# Fitting a nanobody to a halobacterial DUF2795 protein

Our target is a DUF2795 domain-containing protein from Halobacteria: MSDSDTEPVTVPRQVHCELKTLRQMGTHDMLSEDVLDGLEKYNFDAARQWVLEHPDEYIRSLEAGMRDETVAGTSSEA

Our binder starts as this nanobody: QVQLVESGGGLVQPGGSLRLSCAASGFKIEDDSITWVRQAPGKGPEWIATIMEYGKTPYADSTKGRFTISRDNAKNTLYLQMTSLKPEDTALYYCARDDDNFYNPFDFDYRGPGTQVTVSS

The predicted pose of the binder on its target:
Amino acid sequence: MSDSDTEPVTVPRQVHCELKTLRQMGTHDMLSEDVLDGLEKYNFDAARQWVLEHPDEYIRSLEAGMRDETVAGTSSEA
Amino acid sequence: QVQLVESGGGLVQPGGSLRLSCAASGFKIEDDSITWVRQAPGKGPEWIATIMEYGKTPYADSTKGRFTISRDNAKNTLYLQMTSLKPEDTALYYCARDDDNFYNPFDFDYRGPGTQVTVSS
Repeated sequence: MSDSDTEPVTVPRQVHCELKTLRQMGTHDMLSEDVLDGLEKYNFDAARQWVLEHPDEYIRSLEAGMRDETVAGTSSEA
Repeated sequence: QVQLVESGGGLVQPGGSLRLSCAASGFKIEDDSITWVRQAPGKGPEWIATIMEYGKTPYADSTKGRFTISRDNAKNTLYLQMTSLKPEDTALYYCARDDDNFYNPFDFDYRGPGTQVTVSS
């Protein structure tokens, strides 16, 4: 029940961009392996590799949100 | 203030071509991914194409090979070149940008009012 359970998952910039774009498309189910098919279809290779390597963090990001690592360390005013 | 304003829609015959513009202000278009979305009457929004900040341009299956997304950074303007238009392409077309909002990853935060494209004989 700590505040750390609600913090966004920090990801590389390109991964953030690719996953955000796929999510906004609404063409694939983000909760299942369908996400991997979507990432492959649109050549979102950075995001696909990251999801394959970090499946638990990906699942957590669907509830806690996702943060671009280049922004997480340098942009706190928003 | 972030603003997106579409233009270039109109009435066109099947098989025709049309180029839509999305003029952006309040941000540099090259700094974000920008998306074209269409919505036909009585239907939900349909993603069409995105131009990503690193240059990748994914397209929806329904328009792949017929539509081309591009941008002119000097004019801060996004384009959608449409060819081989079909009646099923009839819709309101708008451009949209998602802000980096950690709490609302599902919604576009900025969109234009749209431009109507009608494909009819």

The site is mostly helical. The binder's CDR2 loop lies against target residues R13 to M25 and Y42 to F44, while CDR3 meets target K20, R23, Q24 and M66. Numbering is sequential along each chain, without an antibody scheme.

Every structure and binding outcome here is a computed prediction, with nothing measured. Each step mutates the best binder so far, which we call the parent sequence.

## CDR2 and the surface around target C17 and F44

In step 1, we build M52->F + Y54->Q from the starting design, and it is predicted to bind about equally well. Phenylalanine keeps methionine's contacts with target C17, E18, T21 and F44. Glutamine only grazes target Q14, where tyrosine lay against Q14 and C17, and the binder shifts. The parent sequence stays.

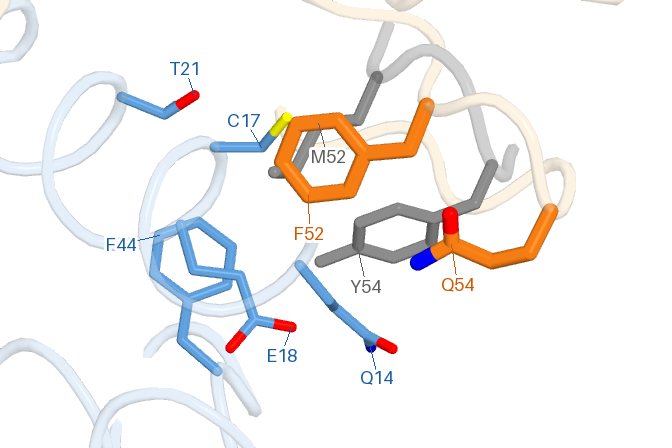
M52->F + Y54->Q, with old side chains gray, new ones orange, and target Q14, C17, E18, T21 and F44 blue. The close-ups each come from a single predicted structure, whose polar contacts are dashed; the text counts only contacts that most of the models share.

Step 2 makes the change S33->T + Y54->P + P58->E + D107->E, and modelled binding declines. The variant cannot be placed reliably on the target. One possible cost is putting a charge where binder P58 rested against the largely nonpolar target M25, Y42 and F44.

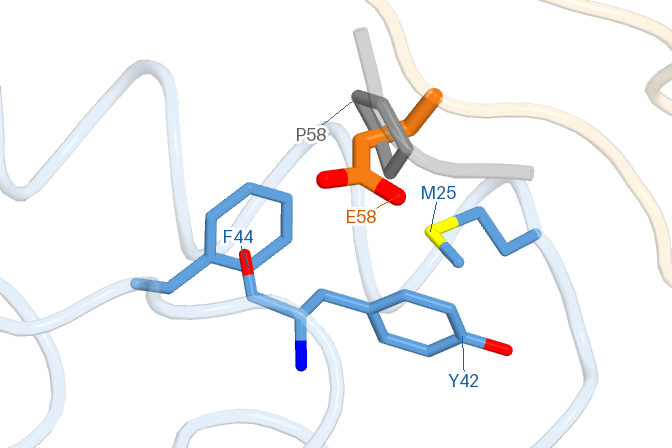
P58->E beside target M25, Y42 and F44.

For step 3, T50->W + Y54->G + K56->N + P58->M, the prediction is a loss of affinity. Again there is no trustworthy arrangement to inspect. All four original side chains touched the target, so any of these mutations could be responsible.

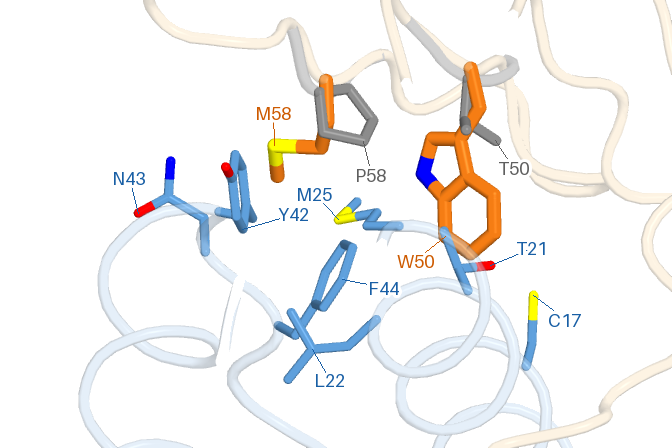
P58->M + T50->W, overlaid on the parent's pose, near target T21, M25, Y42 and F44.

Introducing M52->L + E53->D in step 4 leaves predicted affinity about the same. Leucine gives up target T21 but keeps C17, E18 and F44, and the shorter aspartate still forms the salt bridge to target R13. We stay with the starting design.

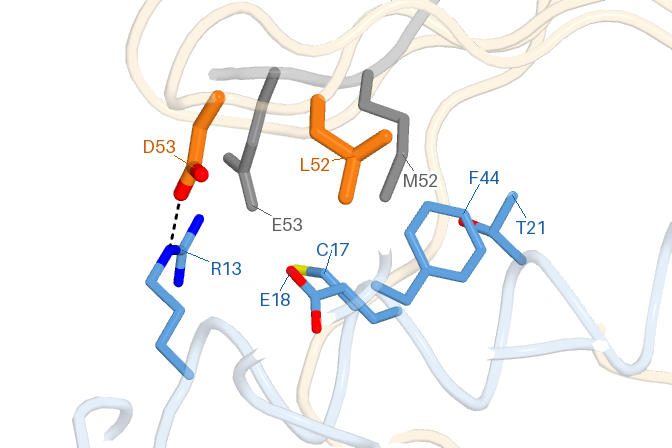
M52->L + E53->D with target R13, C17, E18, T21 and F44.

## Both loops along the helix bearing target K20 and Q24

The step 5 variant, Y54->R + D98->L + F102->L + F106->L, is computed to bind neither more nor less strongly. Binder L98 trades aspartate's hydrogen bond to target Q24 for packing and a backbone bond to K20. Binder L102 adds target K20 and R23 to its neighbours, and R54 hydrogen-bonds to target Q14. These new contacts bring no net benefit, and the variant is set aside.

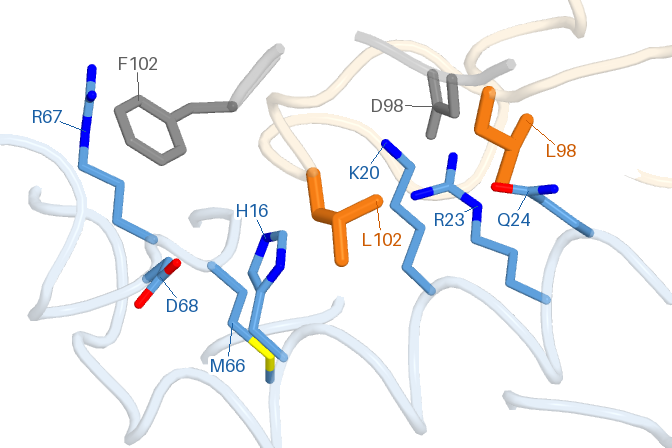
F102->L + D98->L near target K20, R23, Q24 and M66.

Step 6 brings E53->D + D98->V + Y103->L + N104->P, and the predicted outcome is a large improvement. Valine sits against target K20 and T21, while L103 only brushes the surface. The backbones of binder P104 and D99 now hydrogen-bond to target Q24, and binder D100 gains a backbone bond to target H16 and a salt bridge to K20. Binder D53 keeps the bridge to target R13.

Perhaps rigid proline and branched valine shape CDR3 to fit the helix, though we cannot credit any one mutation. This becomes the parent sequence.

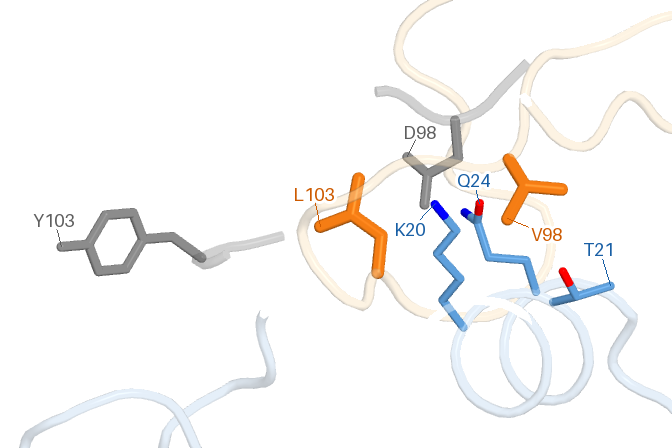
D98->V + Y103->L with target K20, T21 and Q24.

For step 7, M52->L + D99->S, the prediction is a gain of affinity. Leucine again lets go of target T21, serine preserves the backbone bond to target Q24, and binder K56 regains contact with target F44. These small shifts do not clearly explain the gain, and M52->L was part of a neutral pair earlier. Both mutations join the parent sequence.

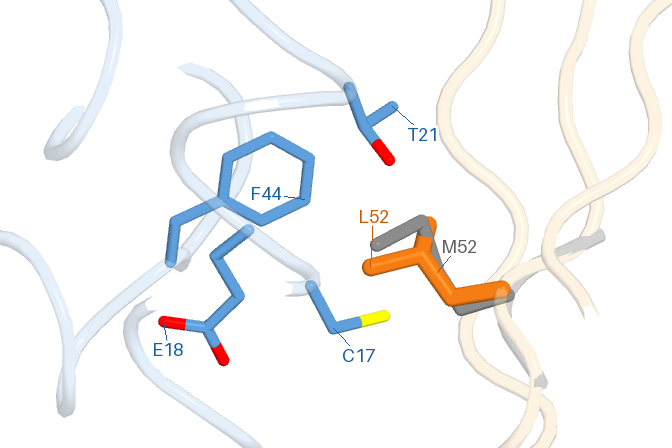
M52->L among target C17, E18, T21 and F44.

Introducing I34->M + P58->V + L103->K + P104->A in step 8 sharply lowers predicted affinity. Valine preserves the contacts with target Y42 and F44, and M34 stays clear of the interface. However, binder positions 104 and 107 both lose their backbone bonds to target Q24, which suggests that P104 helps hold the loop in shape.

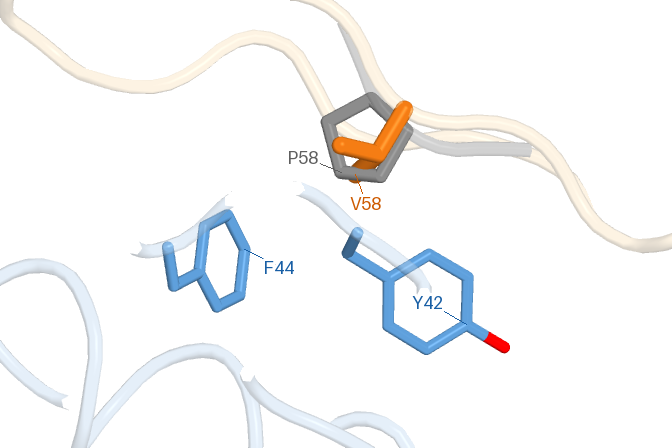
P58->V beside target Y42 and F44.

In step 9, we build L52->V + F108->Y from the same parent sequence, and it is the weaker binder in the prediction. Valine reaches target F44 but seems too short for C17 and E18. Tyrosine adds a hydrogen bond to the backbone of target Q24, while binder F106 loses its own.

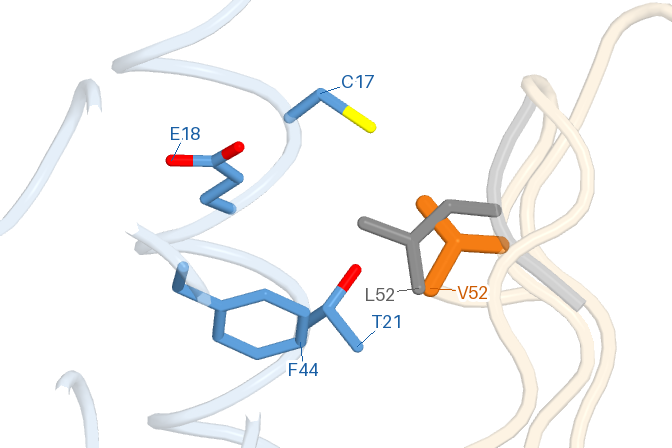
L52->V with target C17, E18, T21 and F44.

Step 10 makes the change D31->W + S33->E + T50->L + P104->S, and modelled binding falls steeply. Leucine still meets target T21, and tryptophan finds no lasting partner. Binder E33 now lies against target C17, which binder L52 no longer reaches. Serine lacks proline's backbone bond to target Q24, a plausible part of the cost.

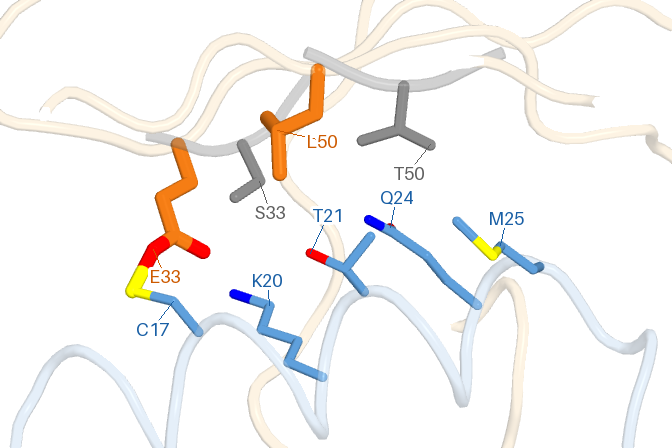
T50->L + S33->E near target C17, K20, T21, Q24 and M25.

For step 11, V98->L + L103->K, the prediction is a large loss of affinity. Leucine adds target T21 to valine's contacts, and lysine's backbone bonds to target R23. Elsewhere, binder Y54 and D100 lose their packing against target C17 and H16, respectively. The contacts hardly explain so large a drop, although lysine may be unwelcome near the positive target K20 and R23.

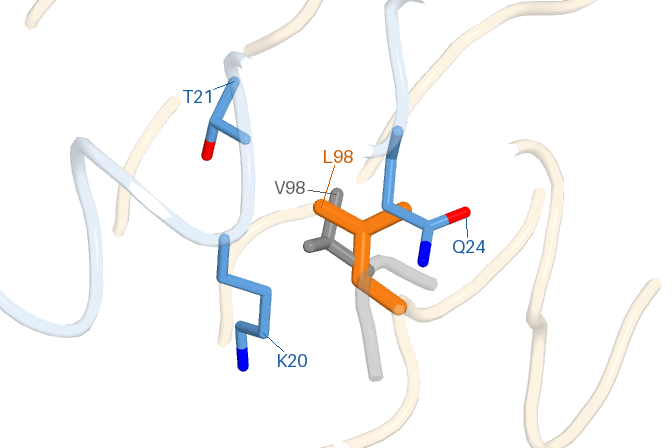
V98->L beside target K20, T21 and Q24.

## The flanks, from target Q14 to M66

Introducing S33->R + Y54->A + L103->Y + D107->S in step 12 greatly reduces expected affinity, and no dependable pose emerges. In the parent sequence, Y54 covers target Q14, C17 and E18 and hydrogen-bonds to E18. Alanine cannot do that job, and a long arginine may crowd the helix.

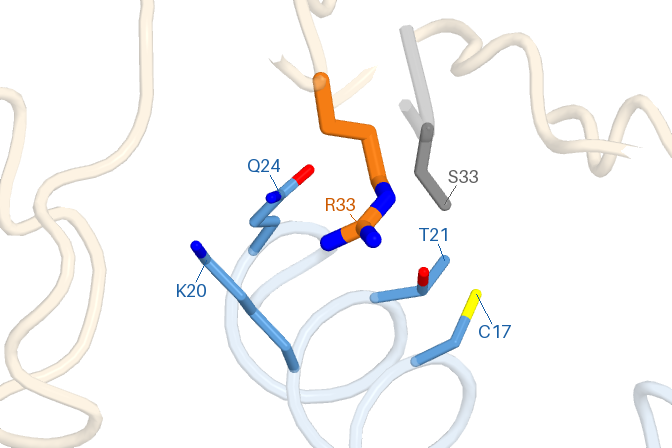
S33->R with target C17, K20, T21 and Q24.

The step 13 variant, Y54->I + D100->W, is predicted to bind more weakly. Isoleucine retains tyrosine's packing but has no hydroxyl for target E18, which now pairs with binder K56. Tryptophan keeps the backbone bond to target H16 and reaches D68, but gives up the salt bridge to K20. Nonpolar bulk seems a poor exchange for these polar links.

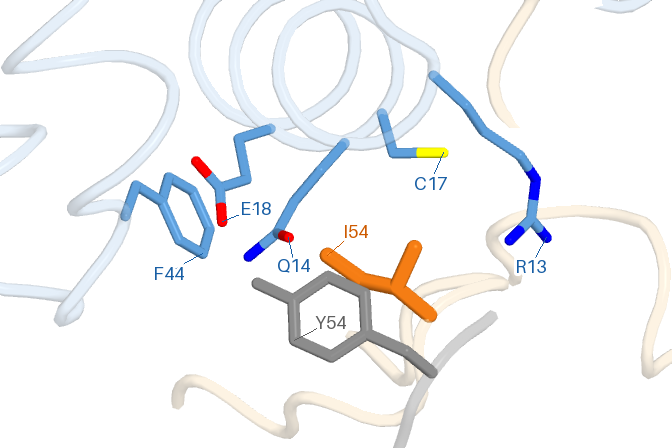
Y54->I near target Q14, C17 and E18.

Step 14 brings P58->D + F102->Q, and computed binding declines. Binder F102 nestles among target L19, K20, R23, S61, L62, G65 and M66. Glutamine keeps only the R23 packing, though it hydrogen-bonds to the backbones of target S61 and L62. That pocket probably prefers a nonpolar group, but the new aspartate against target Y42 and F44 may also contribute.

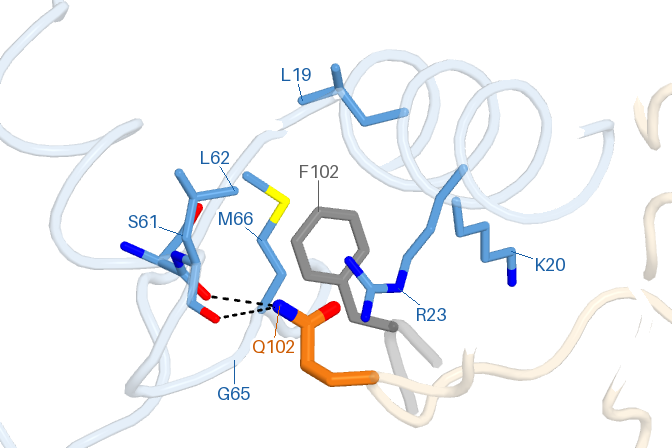
F102->Q among target L19, K20, R23, S61, L62, G65 and M66.

## Around target E18, T21 and Y42

For step 15, L52->F + K56->E + Y59->F + D107->T, the prediction is a large loss of affinity. Binder K56 lay along target N43 and F44 and bonded to the N43 backbone. Glutamate loses all of that and sits near the negative target E18, which also loses its bond to binder Y54. Repulsion is a likely cause, since binder positions 59 and 107 keep their contacts and F52 appeared in a neutral variant earlier.

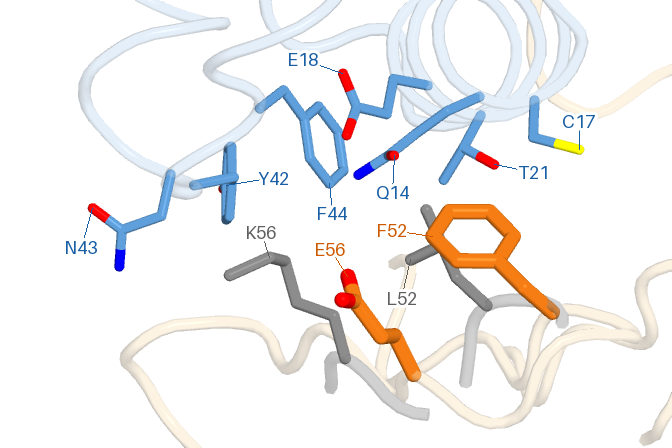
L52->F + K56->E near target C17, E18, N43 and F44.

Introducing S33->F + T50->F + P58->F + F106->Q in step 16 cuts predicted affinity sharply. The binder's placement is too uncertain for us to read contacts. Three aromatic rings may simply not fit where small residues faced target C17, T21, Y42 and F44.

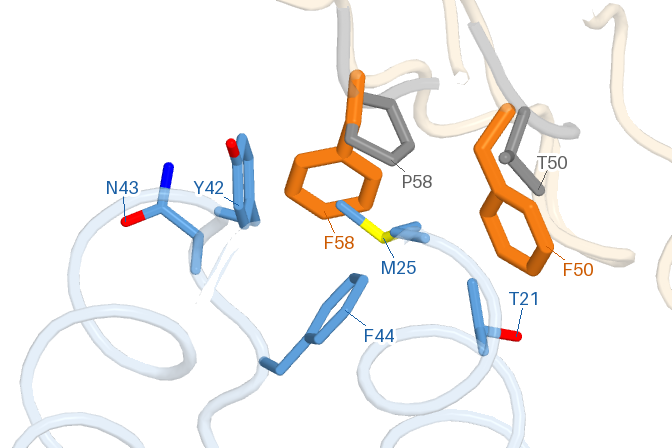
P58->F + T50->F, overlaid on the parent's pose, near target T21, M25, Y42 and F44.

In step 17, we build E30->S + S33->T + P58->V + P104->G, and it is modelled as the weaker binder. The CDR1 mutations make little contact, and valine again keeps target Y42 and F44. Binder positions 104 and 99 lose their backbone bonds to target Q24, although binder T50 gains a bond there. Glycine may leave the loop too flexible.

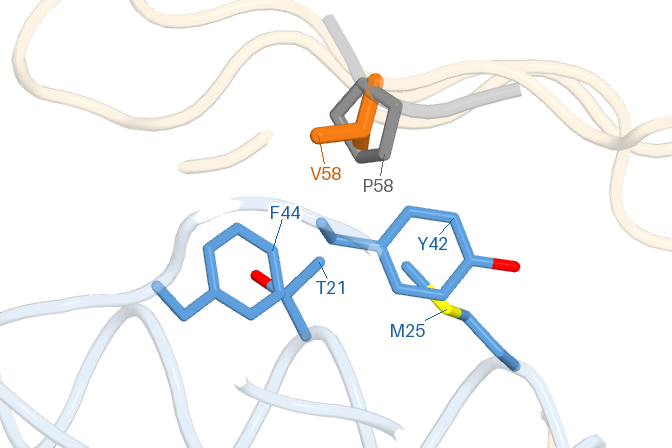
P58->V with target T21, M25, Y42 and F44.

## The interface as a whole

The best design is the parent sequence from step 7, predicted to bind far better than the start. It carries M52->L + E53->D + D98->V + D99->S + Y103->L + N104->P.

Here is its sequence: QVQLVESGGGLVQPGGSLRLSCAASGFKIEDDSITWVRQAPGKGPEWIATILDYGKTPYADSTKGRFTISRDNAKNTLYLQMTSLKPEDTALYYCARVSDNFLPPFDFDYRGPGTQVTVSS

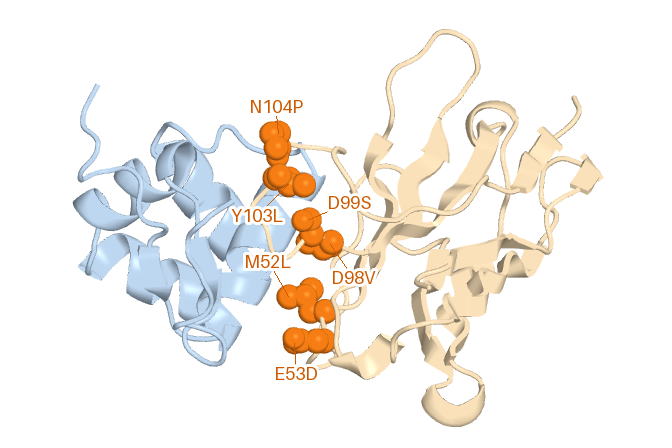
The final complex, with the target pale blue, the binder pale orange, and side chains that differ from the start as orange spheres.

So what does this target want? In CDR3, the predictions favor a loop that offers its backbone to target Q24, through binder positions 99, 104, 106 and 107. Proline at 104 appears to support that shape: every variant replacing it loses ground, though always alongside other mutations. The favored side chains around it are a compact valine at 98, an acid at 100 for target K20, and a large nonpolar group at 102 for the pocket between target L19 and M66.

In CDR2, the predictions favor a hydrophobic residue at 52 long enough to span target C17 and F44, an acid at 53 for target R13, tyrosine at 54 for target E18, and lysine at 56 for target N43. The framework adds W47 against target M25 and Y42, and D61 paired with target K41, although neither binder position was varied.

The cautions all come from combined mutations, so they are inferences. The predictions argue against bulky residues at binder positions 33, 50 and 58, negative charge at 56 or 58, and lysine at 103.